The target was a cold shock domain (CSD) protein from Florenciella sp. virus SA2, possibly only one domain of it, and the binder was a nanobody.

Target sequence: MQELYQVKWFSKKKGYGFVEGKDHNEYFVHHTDIQVENGFRYLKQGELIVGVPEKMENDKVKLARIASPMEGGHLMCEVEKLNSHSRRENREEDDI

Starting nanobody: EVQLVESGGGLVQAGGSLRLSCVASGIDTTLVFSAWYRQPPGNERDWVATIFGDWPTYADSVKGRFTVSRDNAKNTLYLQMNSLEPEDTATYYCWDYLYQIWGQGTLVTVSS

Structure prediction before any mutation:
């Protein structure tokens, strides 16, 4: 069974952040470990995810193969991309 | 089709209270694995609270003021918001992890 993690914070600008496990330990997360096919890879605070803990050189633990907790599900970065598809020029309520 | 519909938003003075509701329709759902998010004007959608079974979690900015709860019989998720501050002004959305869907949102405006 995959364990759940909750995102504590993630910086889109820096491309990394930290998540908390059920053990209340913090796990490093990096955008390159986020399993999405397309688009800008990020996590949102409070988001629930799954992943595989991996030891780093300094005995800290990162989370690899980060994915949605639901089989076949999407991460928030995927969901938000789909919802924000429309271009700004479609404010062609333009007869403003 | 499964839909989430938020309601209960409106204009309220600082220090006031509101209760938001999120009703699931189309197919029976328990909203057992669900969350509230909010999007302040001009900003990203931010996490507010999550409920997983009978276990709620909260963002630090709302802890002690907001309470998330669920009524299984009504397929309804609630967000009780007390001691509202102008910084709580946002469109509030519910999210269901099982179906991976958002509601349309309900606007909360807190005036000073």
């Amino acid at each position: 069974m995959q364990e759940l993690y909750q995102v504590k914070w993630f910086s889109k600008k820096k491309g990394y952040g930290f998540v908390e496990g059920k053990d209340h330990n913090e796990y490093f997360v990096h955008h390159t470990d986020i399993q999405v096919e397309n688009g800008f890879r990020y996590l949102k605070q409070g988001e629930l995810i799954v992943g595989v803990p991996e030891k780093m050189e300094n005995d800290k633990v990162k989370l690899a193969r980060i994915a949605s907790p639901m089989e076949g599900g999407h991460l928030m970065c995927e969901v938000e991309k789909l919802n924000s598809h429309s271009r700004r020029e479609n404010r062609e309520e333009d007869d403003i | 089709e499964v839909q989430l519909v938020e309601s209960g938003g409106g204009l309220v003075q600082a220090g006031g209270s509101l209760r938001l509701s999120c009703v699931a329709s189309g197919i029976d759902t328990t909203l057992v694995f669900s969350a509230w998010y909010r999007q302040p004007p001009g900003n990203e959608r931010d996490w507010v609270a999550t409920i997983f079974g009978d276990w709620p979690t909260y963002a630090d900015s709302v802890k002690g003021r907001f309470t998330v709860s669920r009524d299984n019989a009504k397929n309804t998720l609630y967000l009780q918001m007390n001691s509202l501050e102008p910084e709580d002004t946002a469109t509030y959305y519910c999210w269901d992890y099982l179906y991976q869907i958002w509601g349309q949102g309900t606007l909360v405006t807190v005036s000073s």

Residues are numbered sequentially along each chain, not by an antibody scheme. The site on the target included strand residues Q6, G46, E47 and L48, loop residues L4, Q45, P69, M70 and H74, and helical residues M76 and V79.

In the starting nanobody, F33 of CDR1 rested on target L48, P69 and M70, while framework W47 covered target Q6, Q45 and G46. From CDR2, T50, F52 and T57 met target L48, L4 and Q6, respectively. From CDR3, W95 lay against target M76 and V79, Y97 against target L48, and Q100 against target G73 and H74. All structures and binding effects described here were computed, and only experiments could confirm them.

## Candidate 1: T50R and Y97F

Swapping T50R in CDR2 together with Y97F in CDR3 was computed to be unfavorable against the parent sequence, the best design so far. Both original residues had touched target L48, and the tyrosine had also hydrogen-bonded to its backbone. The candidate could not be placed reliably, so neither swap could yet be singled out.

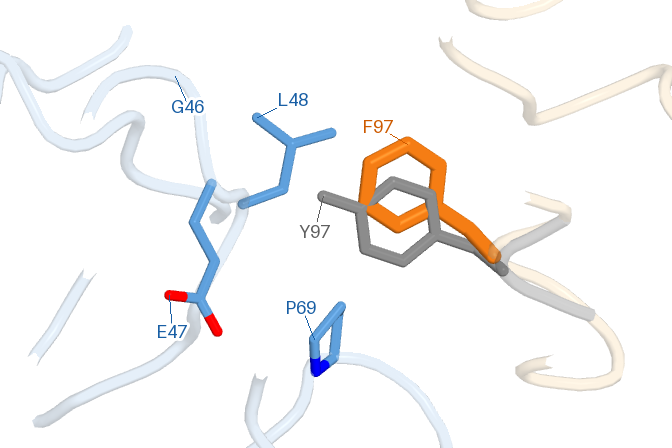
Y97F laid onto the parent's pose near target G46, E47, L48 and P69, with the old side chain gray, the new one orange and target residues blue. Throughout, dashed lines are the polar contacts of just the one model drawn; the text counts only contacts that most of the models share.

## Candidate 2: Y97F

Alone, Y97F left the nanobody about as likely to bind, by the model, and was not retained. Without the hydroxyl, the bond to the target L48 backbone disappeared, but the ring lay against target E47 and L48. Elsewhere, binder Y37 and T50 gained hydrogen bonds to the backbones of target Q45 and G46, respectively, and binder F52 reached target L48. These gains may have offset the loss.

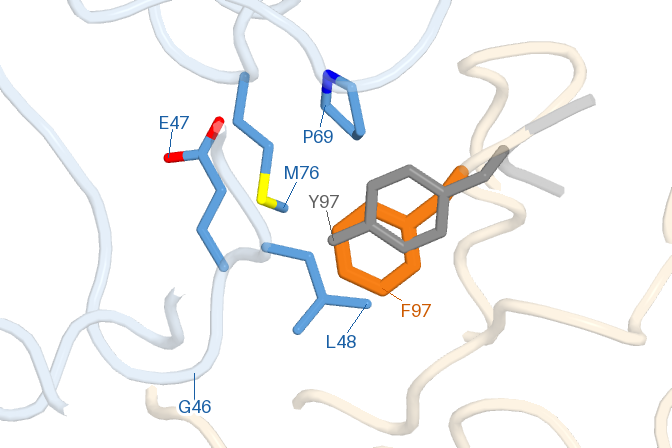
Y97F beside target G46, E47, L48, P69 and M76.

## Candidate 3: T50S and Y97F

The pairing of T50S with Y97F was less likely to bind, by the model, and was dropped. No dependable pose emerged. Since Y97F alone had been neutral, suspicion fell on the serine, which kept threonine's hydroxyl but lacked the methyl group that may have supported contact with target L48.

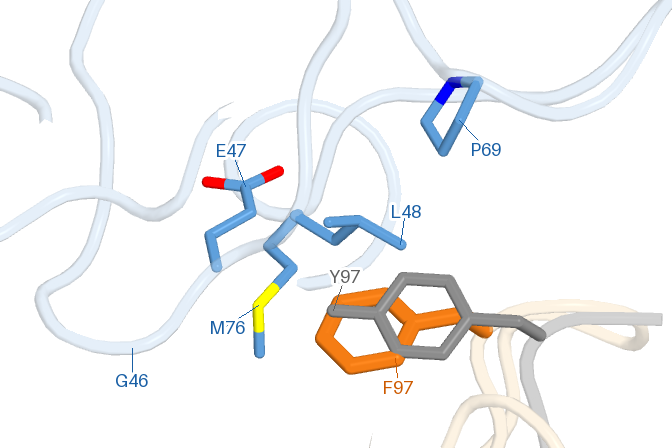
Y97F among target G46, E47, L48, P69 and M76.

## Candidate 4: F52L and Y97F

Combining F52L in CDR2 with Y97F was computed to be neutral, and the parent sequence stood. Leucine preserved the contact with target L4, suggesting that an aromatic ring was not essential there. Binder F97 again gave up the backbone bond while touching target E47 and L48. New hydrogen bonds joined binder Y37 to the backbones of target Q45 and E47, and binder T50 to target Q6.

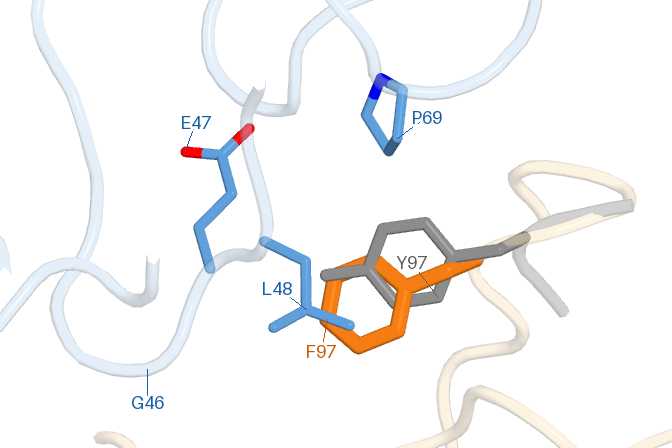
Y97F with target G46, E47, L48 and P69.

## Candidate 5: Y97D

By the model, Y97D made binding less likely, and it was discarded. The tyrosine had both covered target L48 and bonded to its backbone, whereas the aspartate variant had no trustworthy placement. Because phenylalanine had been tolerated, the probable cost was putting a short, charged group where a ring had met a hydrophobic surface.

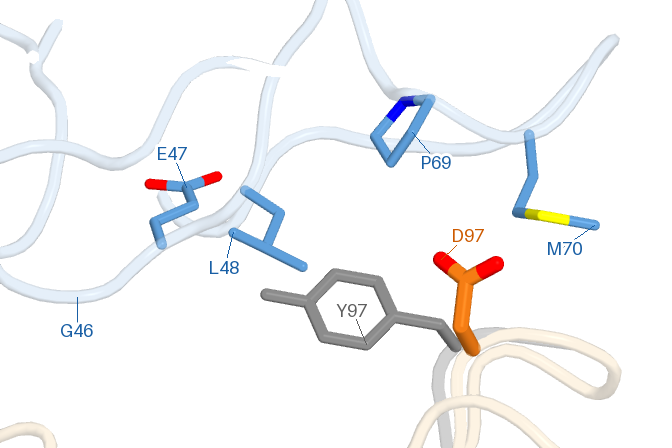
Y97D laid onto the parent's pose near target G46, E47, L48, P69 and M70.

## Candidate 6: F52P

The swap F52P made little computed difference and was not adopted. Phenylalanine had leaned on target L4, and proline settled against target L48 instead. Exchanging one nonpolar contact for another apparently cost little at this position.

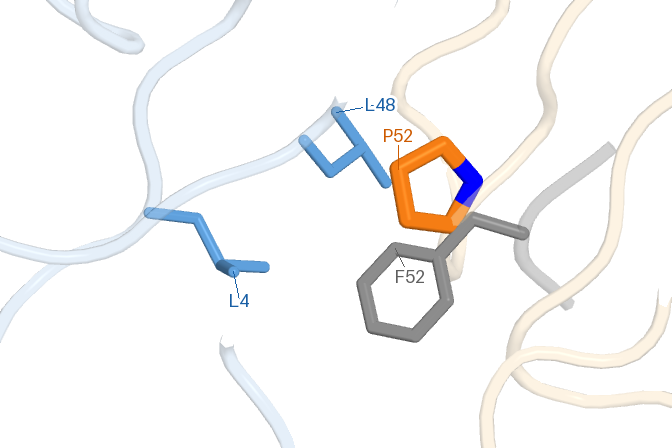
F52P beside target L4 and L48.

## Candidate 7: S34A and W55D

Together, S34A in CDR1 and W55D in CDR2 were computed to be strongly favorable, and both entered the parent sequence. Neither position held a stable contact with the target before or after. The only new proximity put binder E44 near target E80, a like-charge pairing that did not explain the gain. Removing a hydroxyl, or trading a bulky ring for a small acid, might have altered the shape of the loops, but the swaps were never separated.

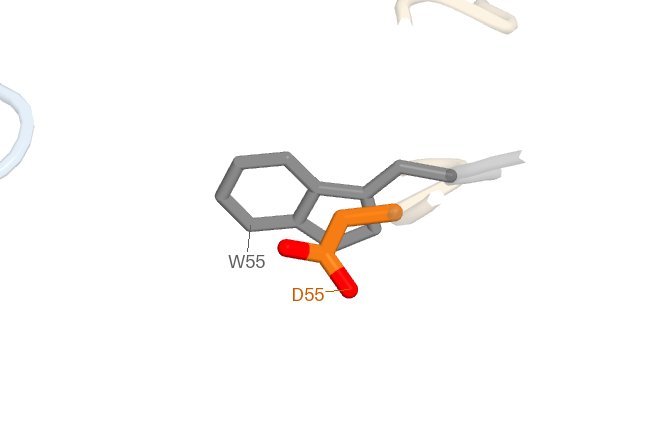
W55D, with no target residue near enough to draw.

## Candidate 8: T57L and Y97I

With T57L in CDR2 and Y97I in CDR3, the nanobody was far less likely to bind, by the model, and neither swap was kept. Binder T57 had hydrogen-bonded to target Q6, while binder Y97 had bonded to the target L48 backbone and covered target L48 and P69. The candidate yielded no reliable pose. Neither new side chain could form hydrogen bonds, and branched isoleucine may have fitted poorly in place of a flat ring.

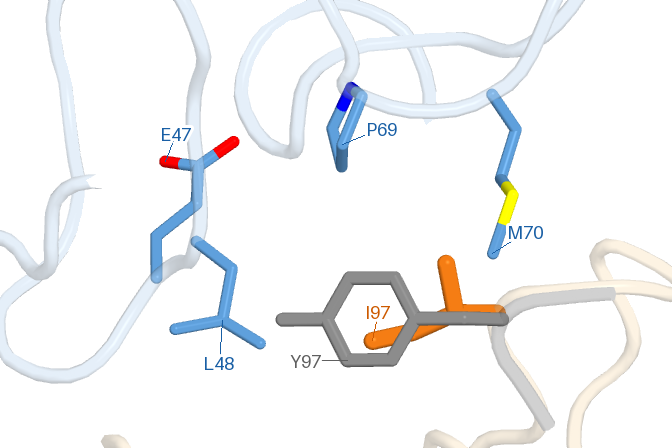
Y97I near target E47, L48, P69 and M70.

## Candidate 9: F52V and Y97I

The combination of F52V and Y97I was computed to be strongly unfavorable and was set aside. It removed the rings that had met target L4 and target L48 and P69, and the resulting placement was too uncertain to interpret. Binder position 52 had previously accepted leucine and proline, making Y97I the likelier cause, although neither swap was tested alone.

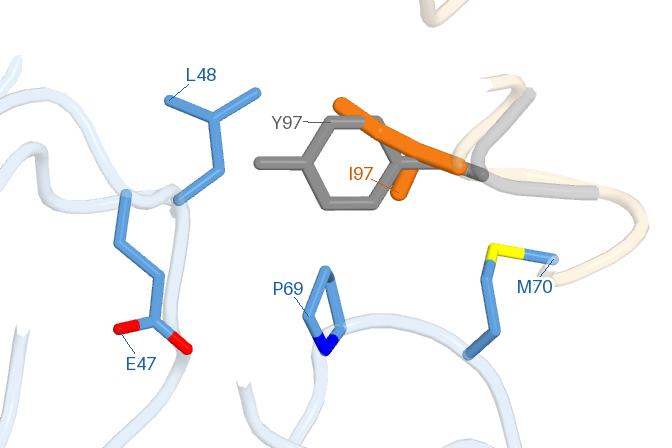
Y97I alongside target E47, L48, P69 and M70.

## Candidate 10: P56I and L98V

Introducing P56I in CDR2 and L98V in CDR3 made binding more likely, by the model, and both were carried forward. Binder position 56 had no lasting target contact in either form, and valine at position 98 touched target M70 as leucine had. The contacts therefore left the gain unexplained. Releasing proline's backbone constraint or shortening the hydrophobic side chain could each have contributed.

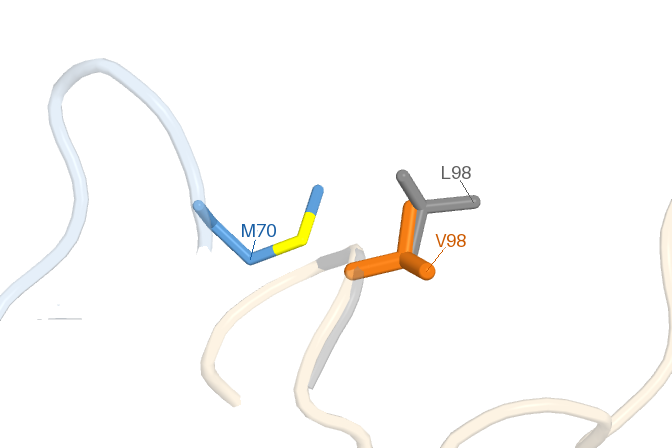
L98V beside target M70.

## Candidate 11: T30S

The CDR1 swap T30S was computed to be neutral, leaving the parent sequence unchanged. Neither threonine nor serine engaged the target consistently, so the missing methyl group presumably mattered little.

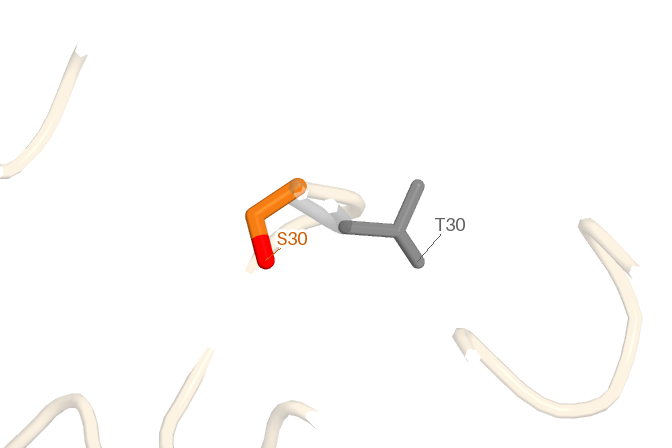
T30S, with no target residue close enough to show.

## Candidate 12: T57R

On its own, T57R was computed to be strongly unfavorable and was rejected. Threonine had both touched target Q6 and hydrogen-bonded to it, whereas arginine stayed in contact without the bond. An added contact between binder F52 and target L48 did not compensate. This suggested that a short hydroxyl-bearing side chain suited the target glutamine better than a long, charged one.

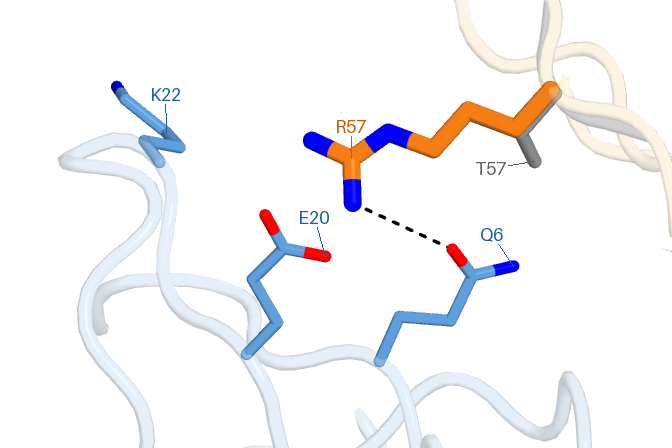
T57R near target Q6, E20 and K22.

## Candidate 13: T50F and F52L

The CDR2 pair T50F and F52L left the nanobody much less likely to bind, by the model, and was not kept. The original residues had met target L48 and L4, respectively, and no credible complex was obtained for the candidate. As F52L had been tolerated in candidate 4, crowding by the ring at binder position 50 seemed the more plausible cause. Arginine, serine and phenylalanine there had all accompanied losses, consistent with a close fit for threonine.

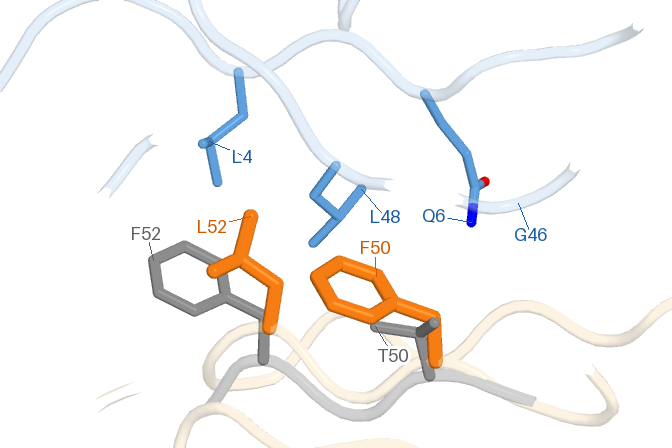
T50F and F52L laid onto the parent's pose near target L4, Q6, G46 and L48.

## Candidate 14: F33A and T57V

Joining F33A in CDR1 to T57V in CDR2 was computed to be highly unfavorable, so the parent sequence remained. Alanine gave up the ring's contacts with target L48, P69 and M70, and binder Y97 also lost touch with target P69. Valine, similar to threonine in shape but lacking its hydroxyl, stayed against target Q6 without the hydrogen bond. Either the lost hydrophobic cover or the lost bond could have been responsible, or both.

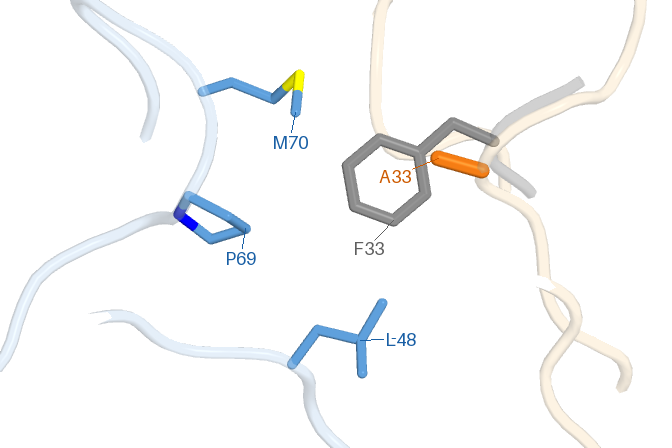
F33A facing target L48, P69 and M70.

## Candidate 15: F33A and Y99K

A candidate bearing F33A and the CDR3 swap Y99K was less likely to bind, by the model, and went no further. Alanine again failed to reach target L48, P69 and M70, while binder position 99 made no persistent contact as tyrosine or lysine. The loss of broad hydrophobic contact was the simplest explanation, though an indirect effect of the lysine remained possible.

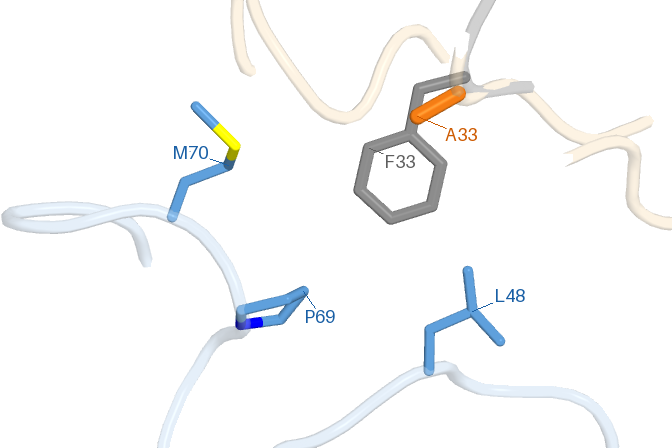
F33A near target L48, P69 and M70.

## Candidate 16: Q100A

The CDR3 swap Q100A was computed to be favorable and joined the parent sequence. Glutamine had touched target G73 and bonded to the target H74 backbone, whereas alanine simply rested on that histidine. Binder framework residue Y37 gained contact with target K44 and hydrogen bonds to the backbones of target Q45 and E47. Meanwhile, binder F33 lost target L48 and P69, and binder E44 lost a salt bridge to target K44. The smaller side chain may have let the nanobody settle differently, with a net predicted benefit.

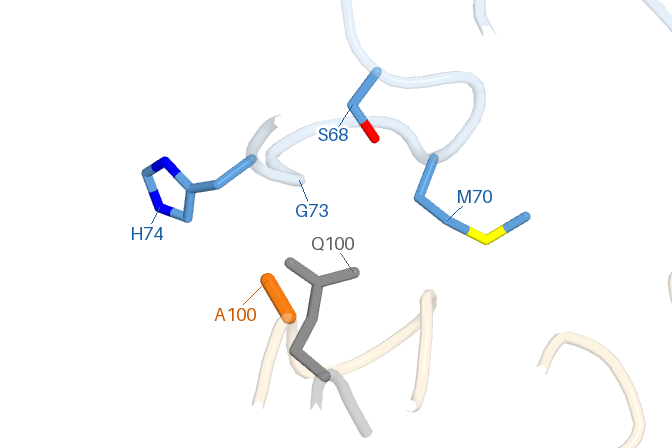
Q100A among target S68, M70, G73 and H74.

## Candidate 17: F33L and Y97W

With F33L and Y97W, binding was about as likely as before, by the model, and the pair was not adopted. Leucine reached target L48 and P69 as well as M70. Tryptophan, also an aromatic hydrogen-bond donor, preserved the tyrosine's contacts, including the bond to the target L48 backbone, and added target E47 and M76. Binder R45 gained a salt bridge to target E80, and target Q6 gained a bond from binder T50 and contact with binder T57. However, binder F52 withdrew from target P69 and M70, perhaps cancelling the gains.

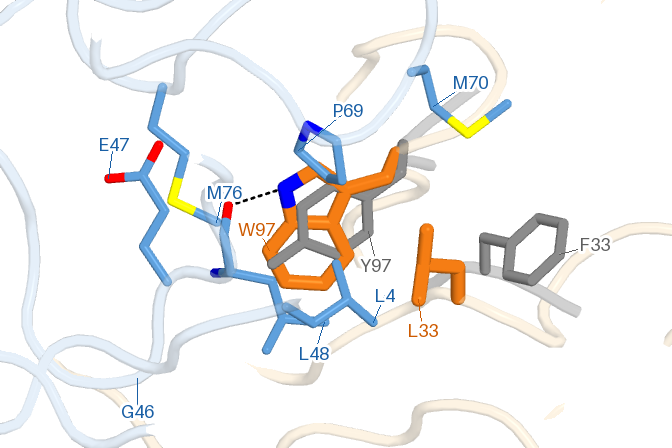
Y97W and F33L with target L4, G46, E47, L48, P69, M70 and M76.

## Candidate 18: F33A and V98S

The swaps F33A and V98S were computed to be neutral together and were not retained. Binder F33, by then touching only target M70, gave way to an alanine that just grazed it. Binder position 98 brushed the same methionine before and after, and binder F52 lost target P69. F33A may have been better tolerated here because the ring had already surrendered much of its contact after Q100A.

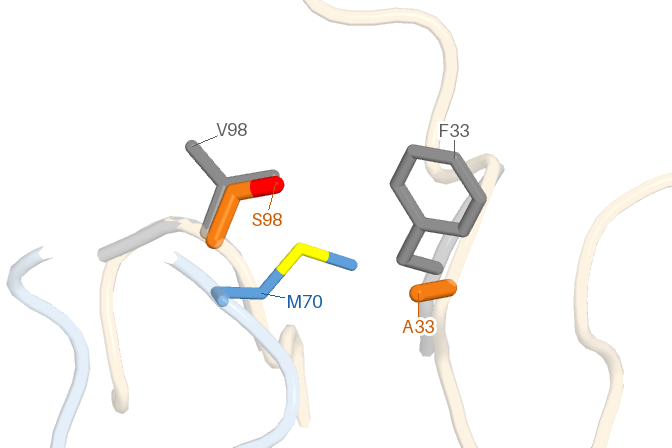
F33A and V98S beside target M70.

## The resulting design and the target's preferences

The best design was candidate 16, which carried S34A, W55D, P56I, L98V and Q100A. By the model, it was far more likely to bind than the starting nanobody, and its interface was predicted with confidence.

Final nanobody: EVQLVESGGGLVQAGGSLRLSCVASGIDTTLVFAAWYRQPPGNERDWVATIFGDDITYADSVKGRFTVSRDNAKNTLYLQMNSLEPEDTATYYCWDYVYAIWGQGTLVTVSS

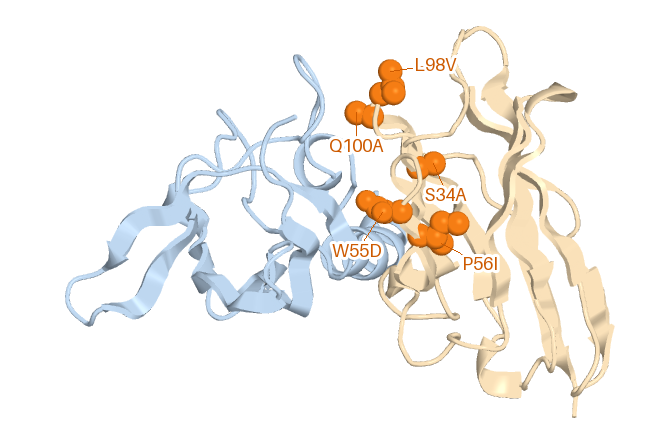
The whole final complex, with the target pale blue, the binder pale orange and side chains differing from the start as orange spheres.

The predictions favored hydrophobic cover over target L48, P69 and M70, flanked by hydrogen bonds to the target's strands. On the binder, this meant an aromatic ring at position 97 against target L48, threonine at 50 between target L48 and the G46 backbone, and threonine at 57 bonding to target Q6. A small alanine suited binder position 100 beside target H74. Binder position 52 tolerated leucine or proline in the starting background, while a large hydrophobic residue at 33 appeared to matter mainly when it spanned the patch.

Other binder residues supported the modelled interface but were never varied. Y37, R45 and W47 lay along the target's K44 to E47 stretch, W95 and W102 covered target M76, and E44 formed a salt bridge with target K12.

The predictions disfavored aspartate at binder position 97 and arginine at 57, as well as every combination that put isoleucine at 97 or replaced the threonine at 50 or 57. Additional contacts did not always help, and the largest computed gain came from a pair of loop swaps that made no stable contact with the target.